Interviewer: The target is a Ricin B lectin domain-containing protein from Leucoagaricus sp. SymC.cos.

Target sequence: MSTVAGVRAIANNAFNNSVVDLHGGIPTANVIGFNFWGGNNQKWNLVQQTEPNTYHIQSVMTKTYISVNDSNKLVASTTPKAWKIAEYDNGYRISSGDKFWTLDDGKPFTQASPSYLPILTVES

Starting nanobody: EVQLVESGGGLVQAGESLRLSCAASGSVSNIDLMGWYRQPPGKQREGVAAIFWNGITDYAESVKGRFAISKANAKNTVYLQMNSLRPEDTAVYYCKVIQNRKDYWGQGTQVTVSS

Predicted structure:
């Protein structure tokens, strides 16, 4: 497949057993890195948009979307946000504008400049 | 450290019910998630149901509507009510607790559903 559309877990190669997680399954909670357990709060529907390599990222559990708050932290929201997902090294980078997803294991995801990005692998 | 003891497994006929219990002991403050996994014969372990600290629940699609997870916070015990059991539910069922970013697993309890 040349796209990443569909239901996926989103893992970080730098932190074993850590995936993108909707904290506590709360519809508008922080989006964090957390131990993989395989539940619906760790499954995301990547819905391809008209722009190339651009997706809404929707929680399978709550149907809310990954967005960003005023503190540049990833949160879930009822309002969709477009994310660019591009191949990078042995995985993918997820971005909006000039900022990319970054993860410290066990902490809320943030957007930061490219110089701080870990490698992020989207699992199919 | 958290220690987990499962009980309630056994042999039942298709369509019957079972209730699994998992009691957590030791240092049980700040549990993030309690849940159940299962390992069917010859297959990998898979998630079945979980309950978060806030009481929100989550289920595998294959068991939704048939299984119900609940907890008794005063007892640090999680339950899995399994209704309308099918032969494909046959597995070793494991209790899992995540506390302070660490995984704790029970020893497992066998559930066998015959037609």

All structures and binding changes discussed here are computed predictions, not measurements.

What does the binder mutation R101S do?

Designer: It brings a large predicted loss. In CDR3, R101 lies against target F34 and hydrogen-bonds to the backbone of target G33. Serine is probably too short for either, and the variant has no reliable pose.

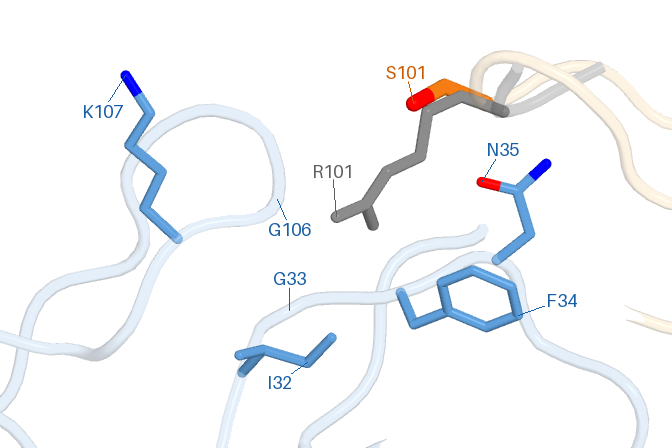
R101S near target G33, F34 and N35, with the old side chain gray, the new one orange and target residues blue. In every panel, a dashed line is a polar contact in that particular model; the text goes by what most predictions agree on, which may be fewer bonds.

Interviewer: What about L33R/W53Y?

Designer: The pair is predicted to boost binding and becomes the parent sequence. In CDR1, L33 touches target W37; arginine keeps that contact, reaches target F34 and forms a salt bridge with target D21. In CDR2, tyrosine meets target H23 and G24, as tryptophan does. The charge pairing is a plausible cause, but neither mutation is tested alone.

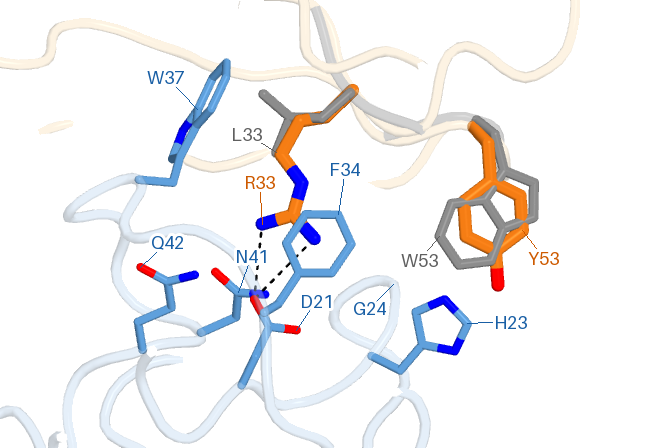
L33R/W53Y with target D21, H23, G24, F34 and W37.

Interviewer: How does K96Y fare?

Designer: It scores far below the parent sequence. K96, in CDR3, rests on target W37, and with tyrosine the binder cannot be placed confidently. A rigid ring may fit badly where a flexible, positive chain sits.

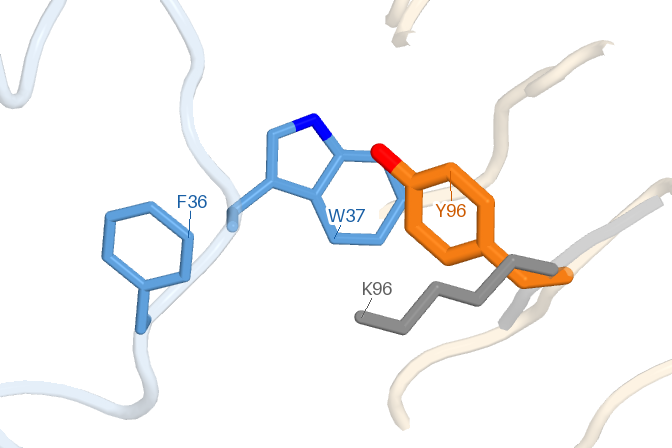
K96Y laid onto the parent's pose, beside target F36 and W37.

Interviewer: And N54T, in CDR2?

Designer: That is a predicted gain, and it is carried forward. Threonine preserves asparagine's hydrogen bond to the target's G24 backbone and adds packing against G24 and I26. Its methyl group probably suits this nonpolar patch.

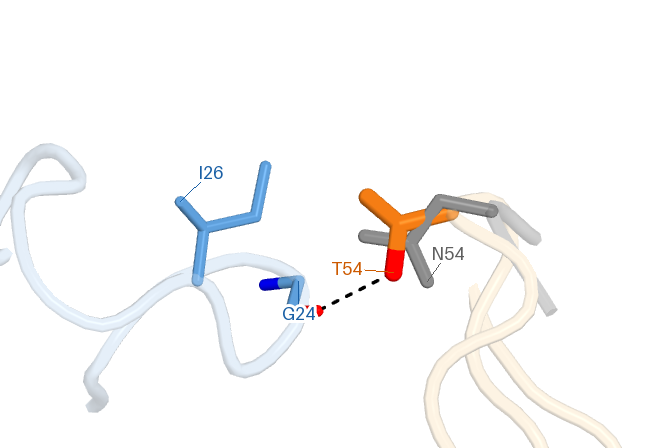
N54T beside target G24 and I26.

Interviewer: The next step is D32G/R33P. What happens?

Designer: It is predicted to bind far worse. D32 hydrogen-bonds to target H23, R33 pairs with target D21, and both touch target F34. No dependable pose emerges for the variant. The mutations remove both charged groups and may also reshape CDR1.

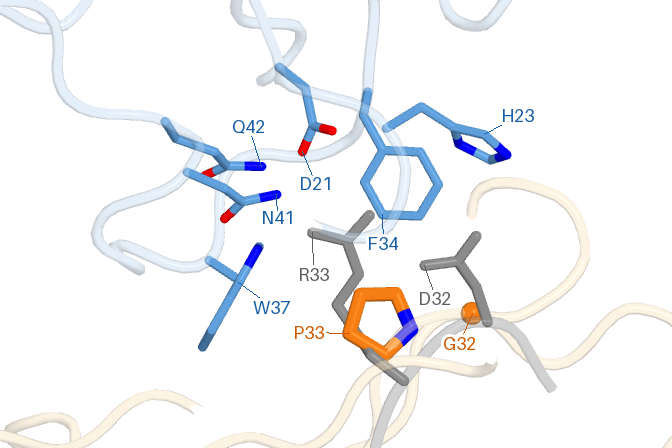
D32G/R33P near target D21, H23, F34 and W37.

Interviewer: What comes of F52G/R101K?

Designer: A large predicted loss. Glycine removes a CDR2 ring that sits against target G24, N41 and M61, while lysine replaces the arginine at target G33 and F34. The pose is uncertain, and either mutation could be responsible.

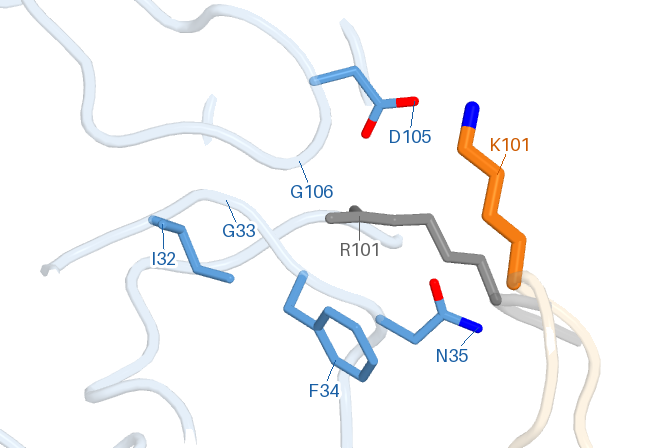
R101K laid onto the parent's pose, near target G33, F34 and N35.

Interviewer: And R33N/F52L?

Designer: This is a much poorer predicted binder. Asparagine loses the salt bridge to target D21 and only grazes F34 and W37. Leucine keeps target G24 but trades N41 and M61 for W37. Binder D32 also loses its bond to target H23, so the damage may have several sources.

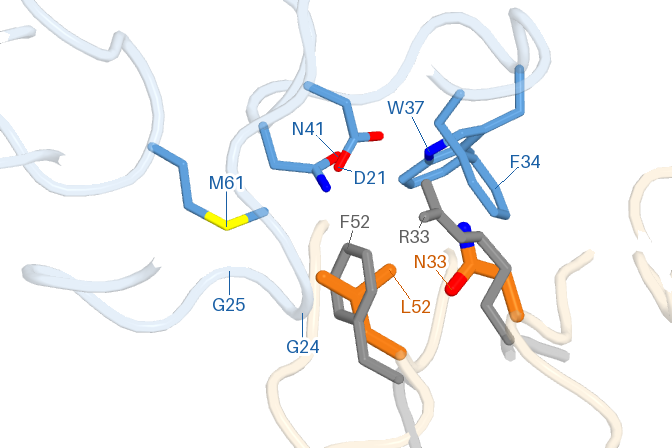
R33N/F52L with target D21, G24, F34, W37, N41 and M61.

Interviewer: What does K96R do?

Designer: It is predicted to bind better and joins the parent sequence. Arginine stays against target W37 and adds a hydrogen bond to the target's F36 backbone, probably helped by its longer reach and extra donors. Binder R101 also picks up target G106, while binder D103 loses its bond to target N35.

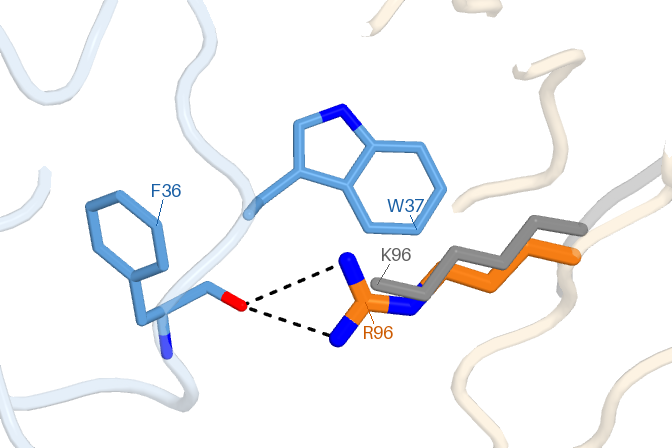
K96R beside target F36 and W37.

Interviewer: How about Y59N?

Designer: Predicted binding is about unchanged, so Y59 stays. Either residue at this CDR2 position only brushes target N40, which may explain the tolerance.

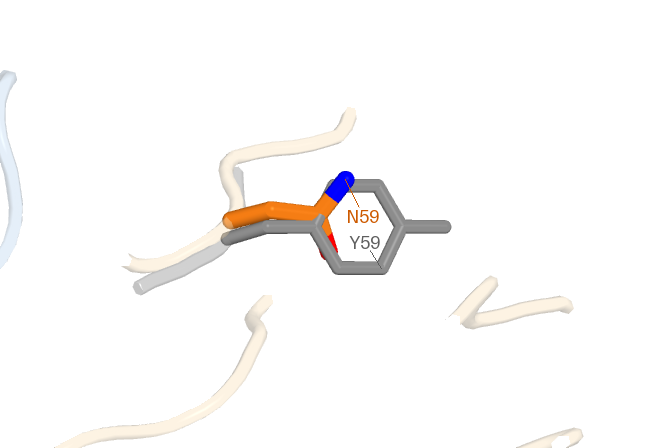
Y59N, with no target residue close enough to draw.

Interviewer: Where does F52L/Y53H land?

Designer: Far below the parent sequence in predicted binding. Leucine retains target G24 but loses N41 and M61, and histidine retains target H23 but loses G24. The bond from binder D32 to target H23 goes too. The smaller side chains seem to cover this surface less well, though their effects cannot be separated.

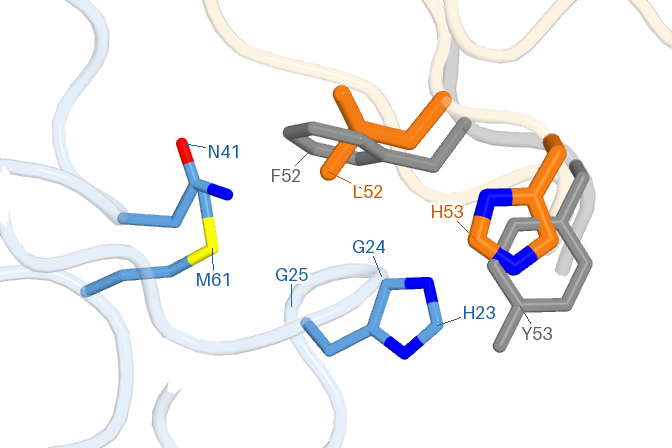
F52L/Y53H near target H23, G24, N41 and M61.

Interviewer: And D32E/F52H?

Designer: Together they are predicted to diminish binding sharply. Glutamate keeps the charge and the contact with target F34, but not the bond to H23. Histidine at binder position 52 reaches target G24 without N41 or M61. Either loss could matter.

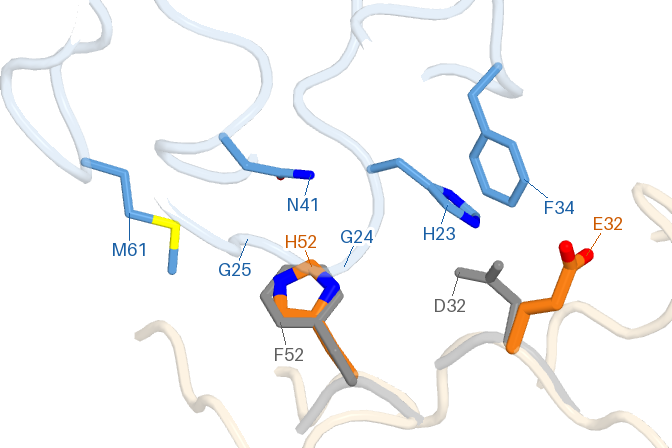
D32E/F52H with target H23, G24, F34, N41 and M61.

Interviewer: What about D32N alone?

Designer: That step gives a large predicted loss. Asparagine still touches target F34 but loses the hydrogen bond to H23. Binder Y53 bonds to that histidine instead and leaves target G24. Since glutamate also misses the bond, I infer that both aspartate's length and its charge matter.

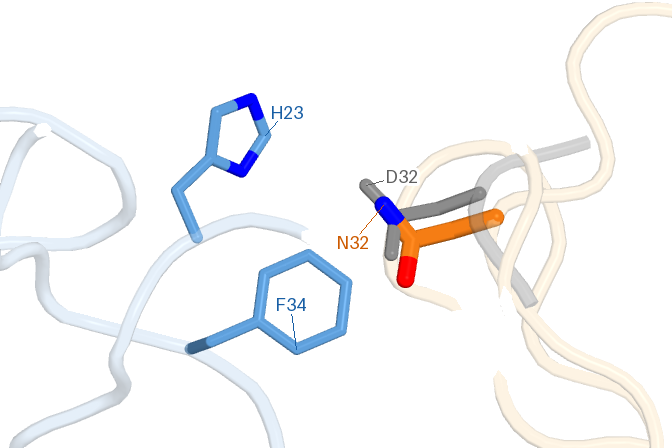
D32N beside target H23 and F34.

Interviewer: How does R33S compare?

Designer: It scores far below the parent sequence, and its placement is unreliable. Serine offers neither a positive charge for target D21 nor a long chain to lay against F34 and W37, which supports a role for arginine itself.

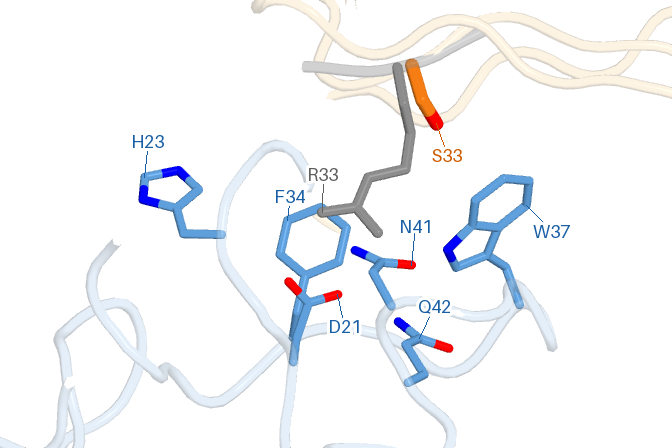
R33S near target D21, F34 and W37.

Interviewer: What happens with R96K/R101K?

Designer: It is predicted to bind much worse. Both lysines keep contact with the target's aromatic rings, but the bonds to its backbone at F36, G33 and G106 disappear, although binder D103 regains its bond to target N35. R96K undoes an earlier gain, and R101K may add to the cost. Positive charge alone seems insufficient.

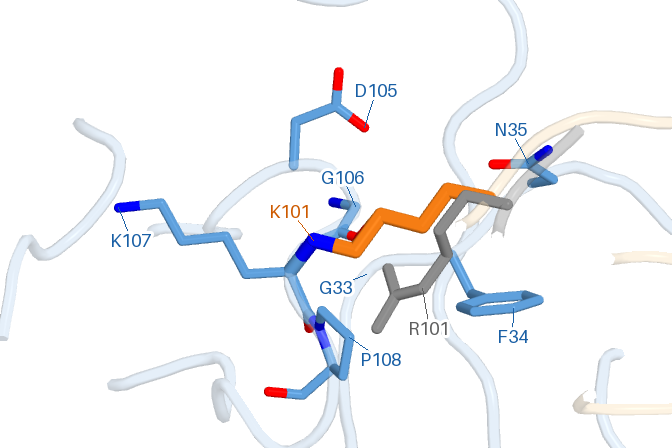
R101K near target G33, F34, N35 and G106.

Interviewer: And D103W, in CDR3?

Designer: It is a far poorer predicted binder. Aspartate hardly reaches target N35, whereas tryptophan contacts target N17, N35 and F36 and bonds to the F36 backbone. Binder I98 loses touch with target N35, but the contacts do not readily explain so large a drop.

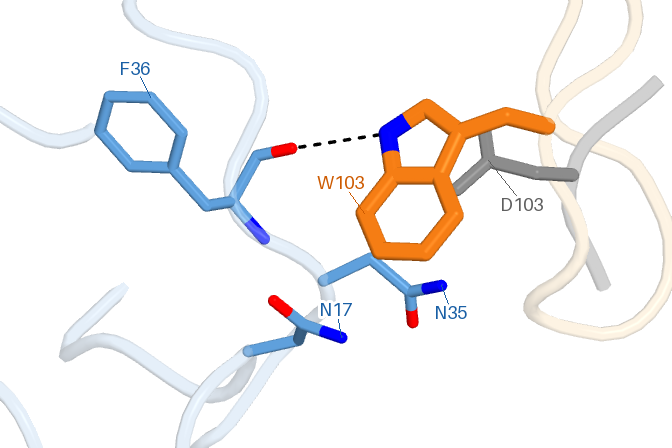
D103W with target N17, N35 and F36.

Interviewer: What does D58E do in CDR2?

Designer: It is predicted to diminish binding greatly. Aspartate hydrogen-bonds to both the backbone and side chain of target N40. Glutamate adds contact with target G39 but keeps only the backbone bond, suggesting that the extra carbon spoils the geometry.

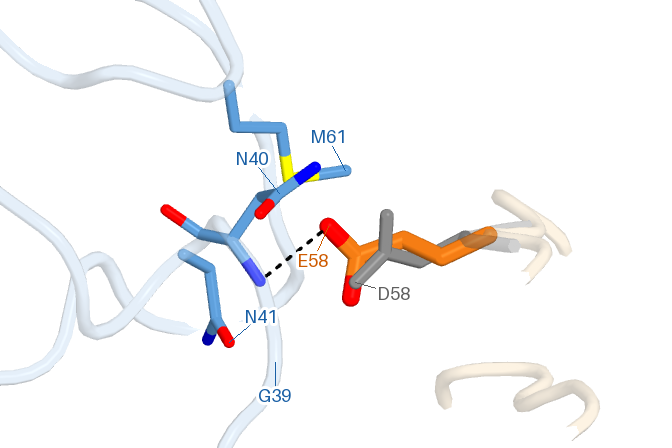
D58E beside target G39 and N40.

Interviewer: How about F52M?

Designer: It scores below the parent sequence. Methionine keeps target G24, N41 and M61 and adds G25. Elsewhere, binder D58 and D103 gain contacts while R101 loses its packing against target G106. These shifts give no clear explanation, though a flat, rigid ring may fit better than a flexible chain.

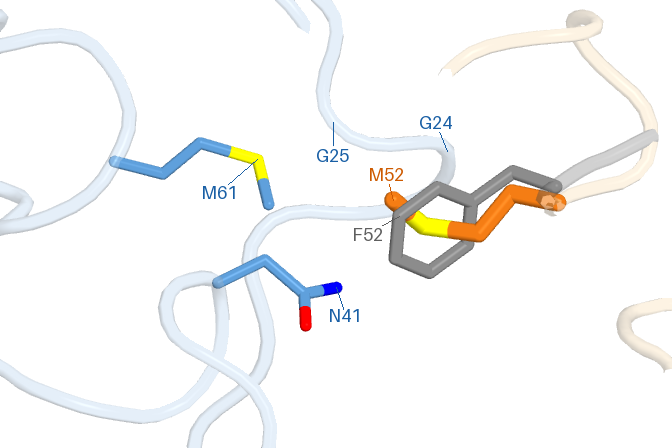
F52M with target G24, G25, N41 and M61.

Interviewer: And K102Y?

Designer: It scores about level with the parent sequence and is not kept. This CDR3 lysine only skims target N35, and tyrosine makes no lasting contact, so the position appears peripheral.

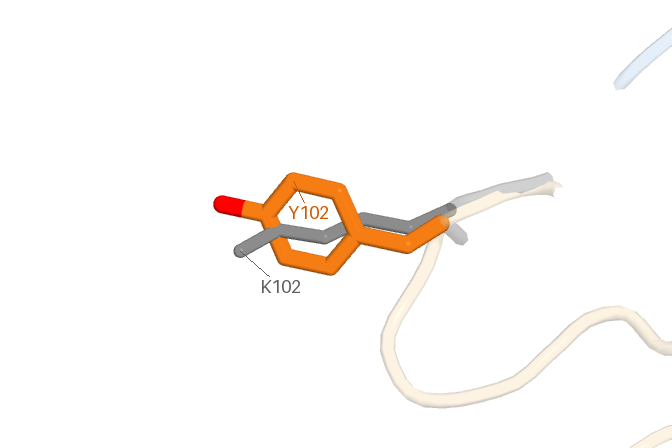
K102Y, with no target residue near enough to show.

Interviewer: Which design is best overall?

Designer: The one carrying L33R/W53Y/N54T/K96R. It is predicted to bind far better than the starting nanobody, with a confidently modelled interface.

Final sequence: EVQLVESGGGLVQAGESLRLSCAASGSVSNIDRMGWYRQPPGKQREGVAAIFYTGITDYAESVKGRFAISKANAKNTVYLQMNSLRPEDTAVYYCRVIQNRKDYWGQGTQVTVSS

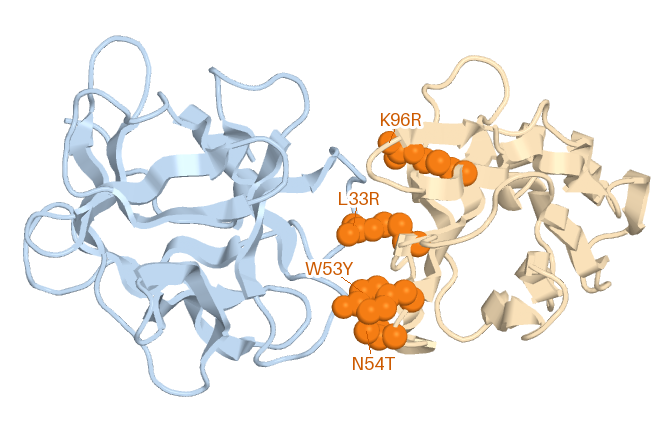
The final complex, with the target pale blue, the binder pale orange and side chains that differ from the start as orange spheres.

Interviewer: What does this target want from a binder?

Designer: The predictions favor arginines that lie against the target's F34 or W37 while making polar contacts. Binder R33 pairs with target D21, R96 bonds to the target backbone at F36, and R101 does so at G33 and G106. Binder Y37, A50 and I98 also surround target W37, though no step varies them.

Short acidic side chains are favored at binder positions 32 and 58, where aspartates bond to target H23 and N40 respectively. Around the target's H23 to I26 loop, the preferred binder has phenylalanine at 52, a large aromatic residue such as tyrosine at 53, and threonine at 54 to combine a hydrogen bond with packing.

The predictions argue against shortening the arginines, putting tyrosine at 96 or tryptophan at 103, and trusting conservative swaps such as D32N, D58E or F52M. The mutations tried at binder positions 59 and 102 make little difference, and extra contacts alone do not ensure better predicted binding.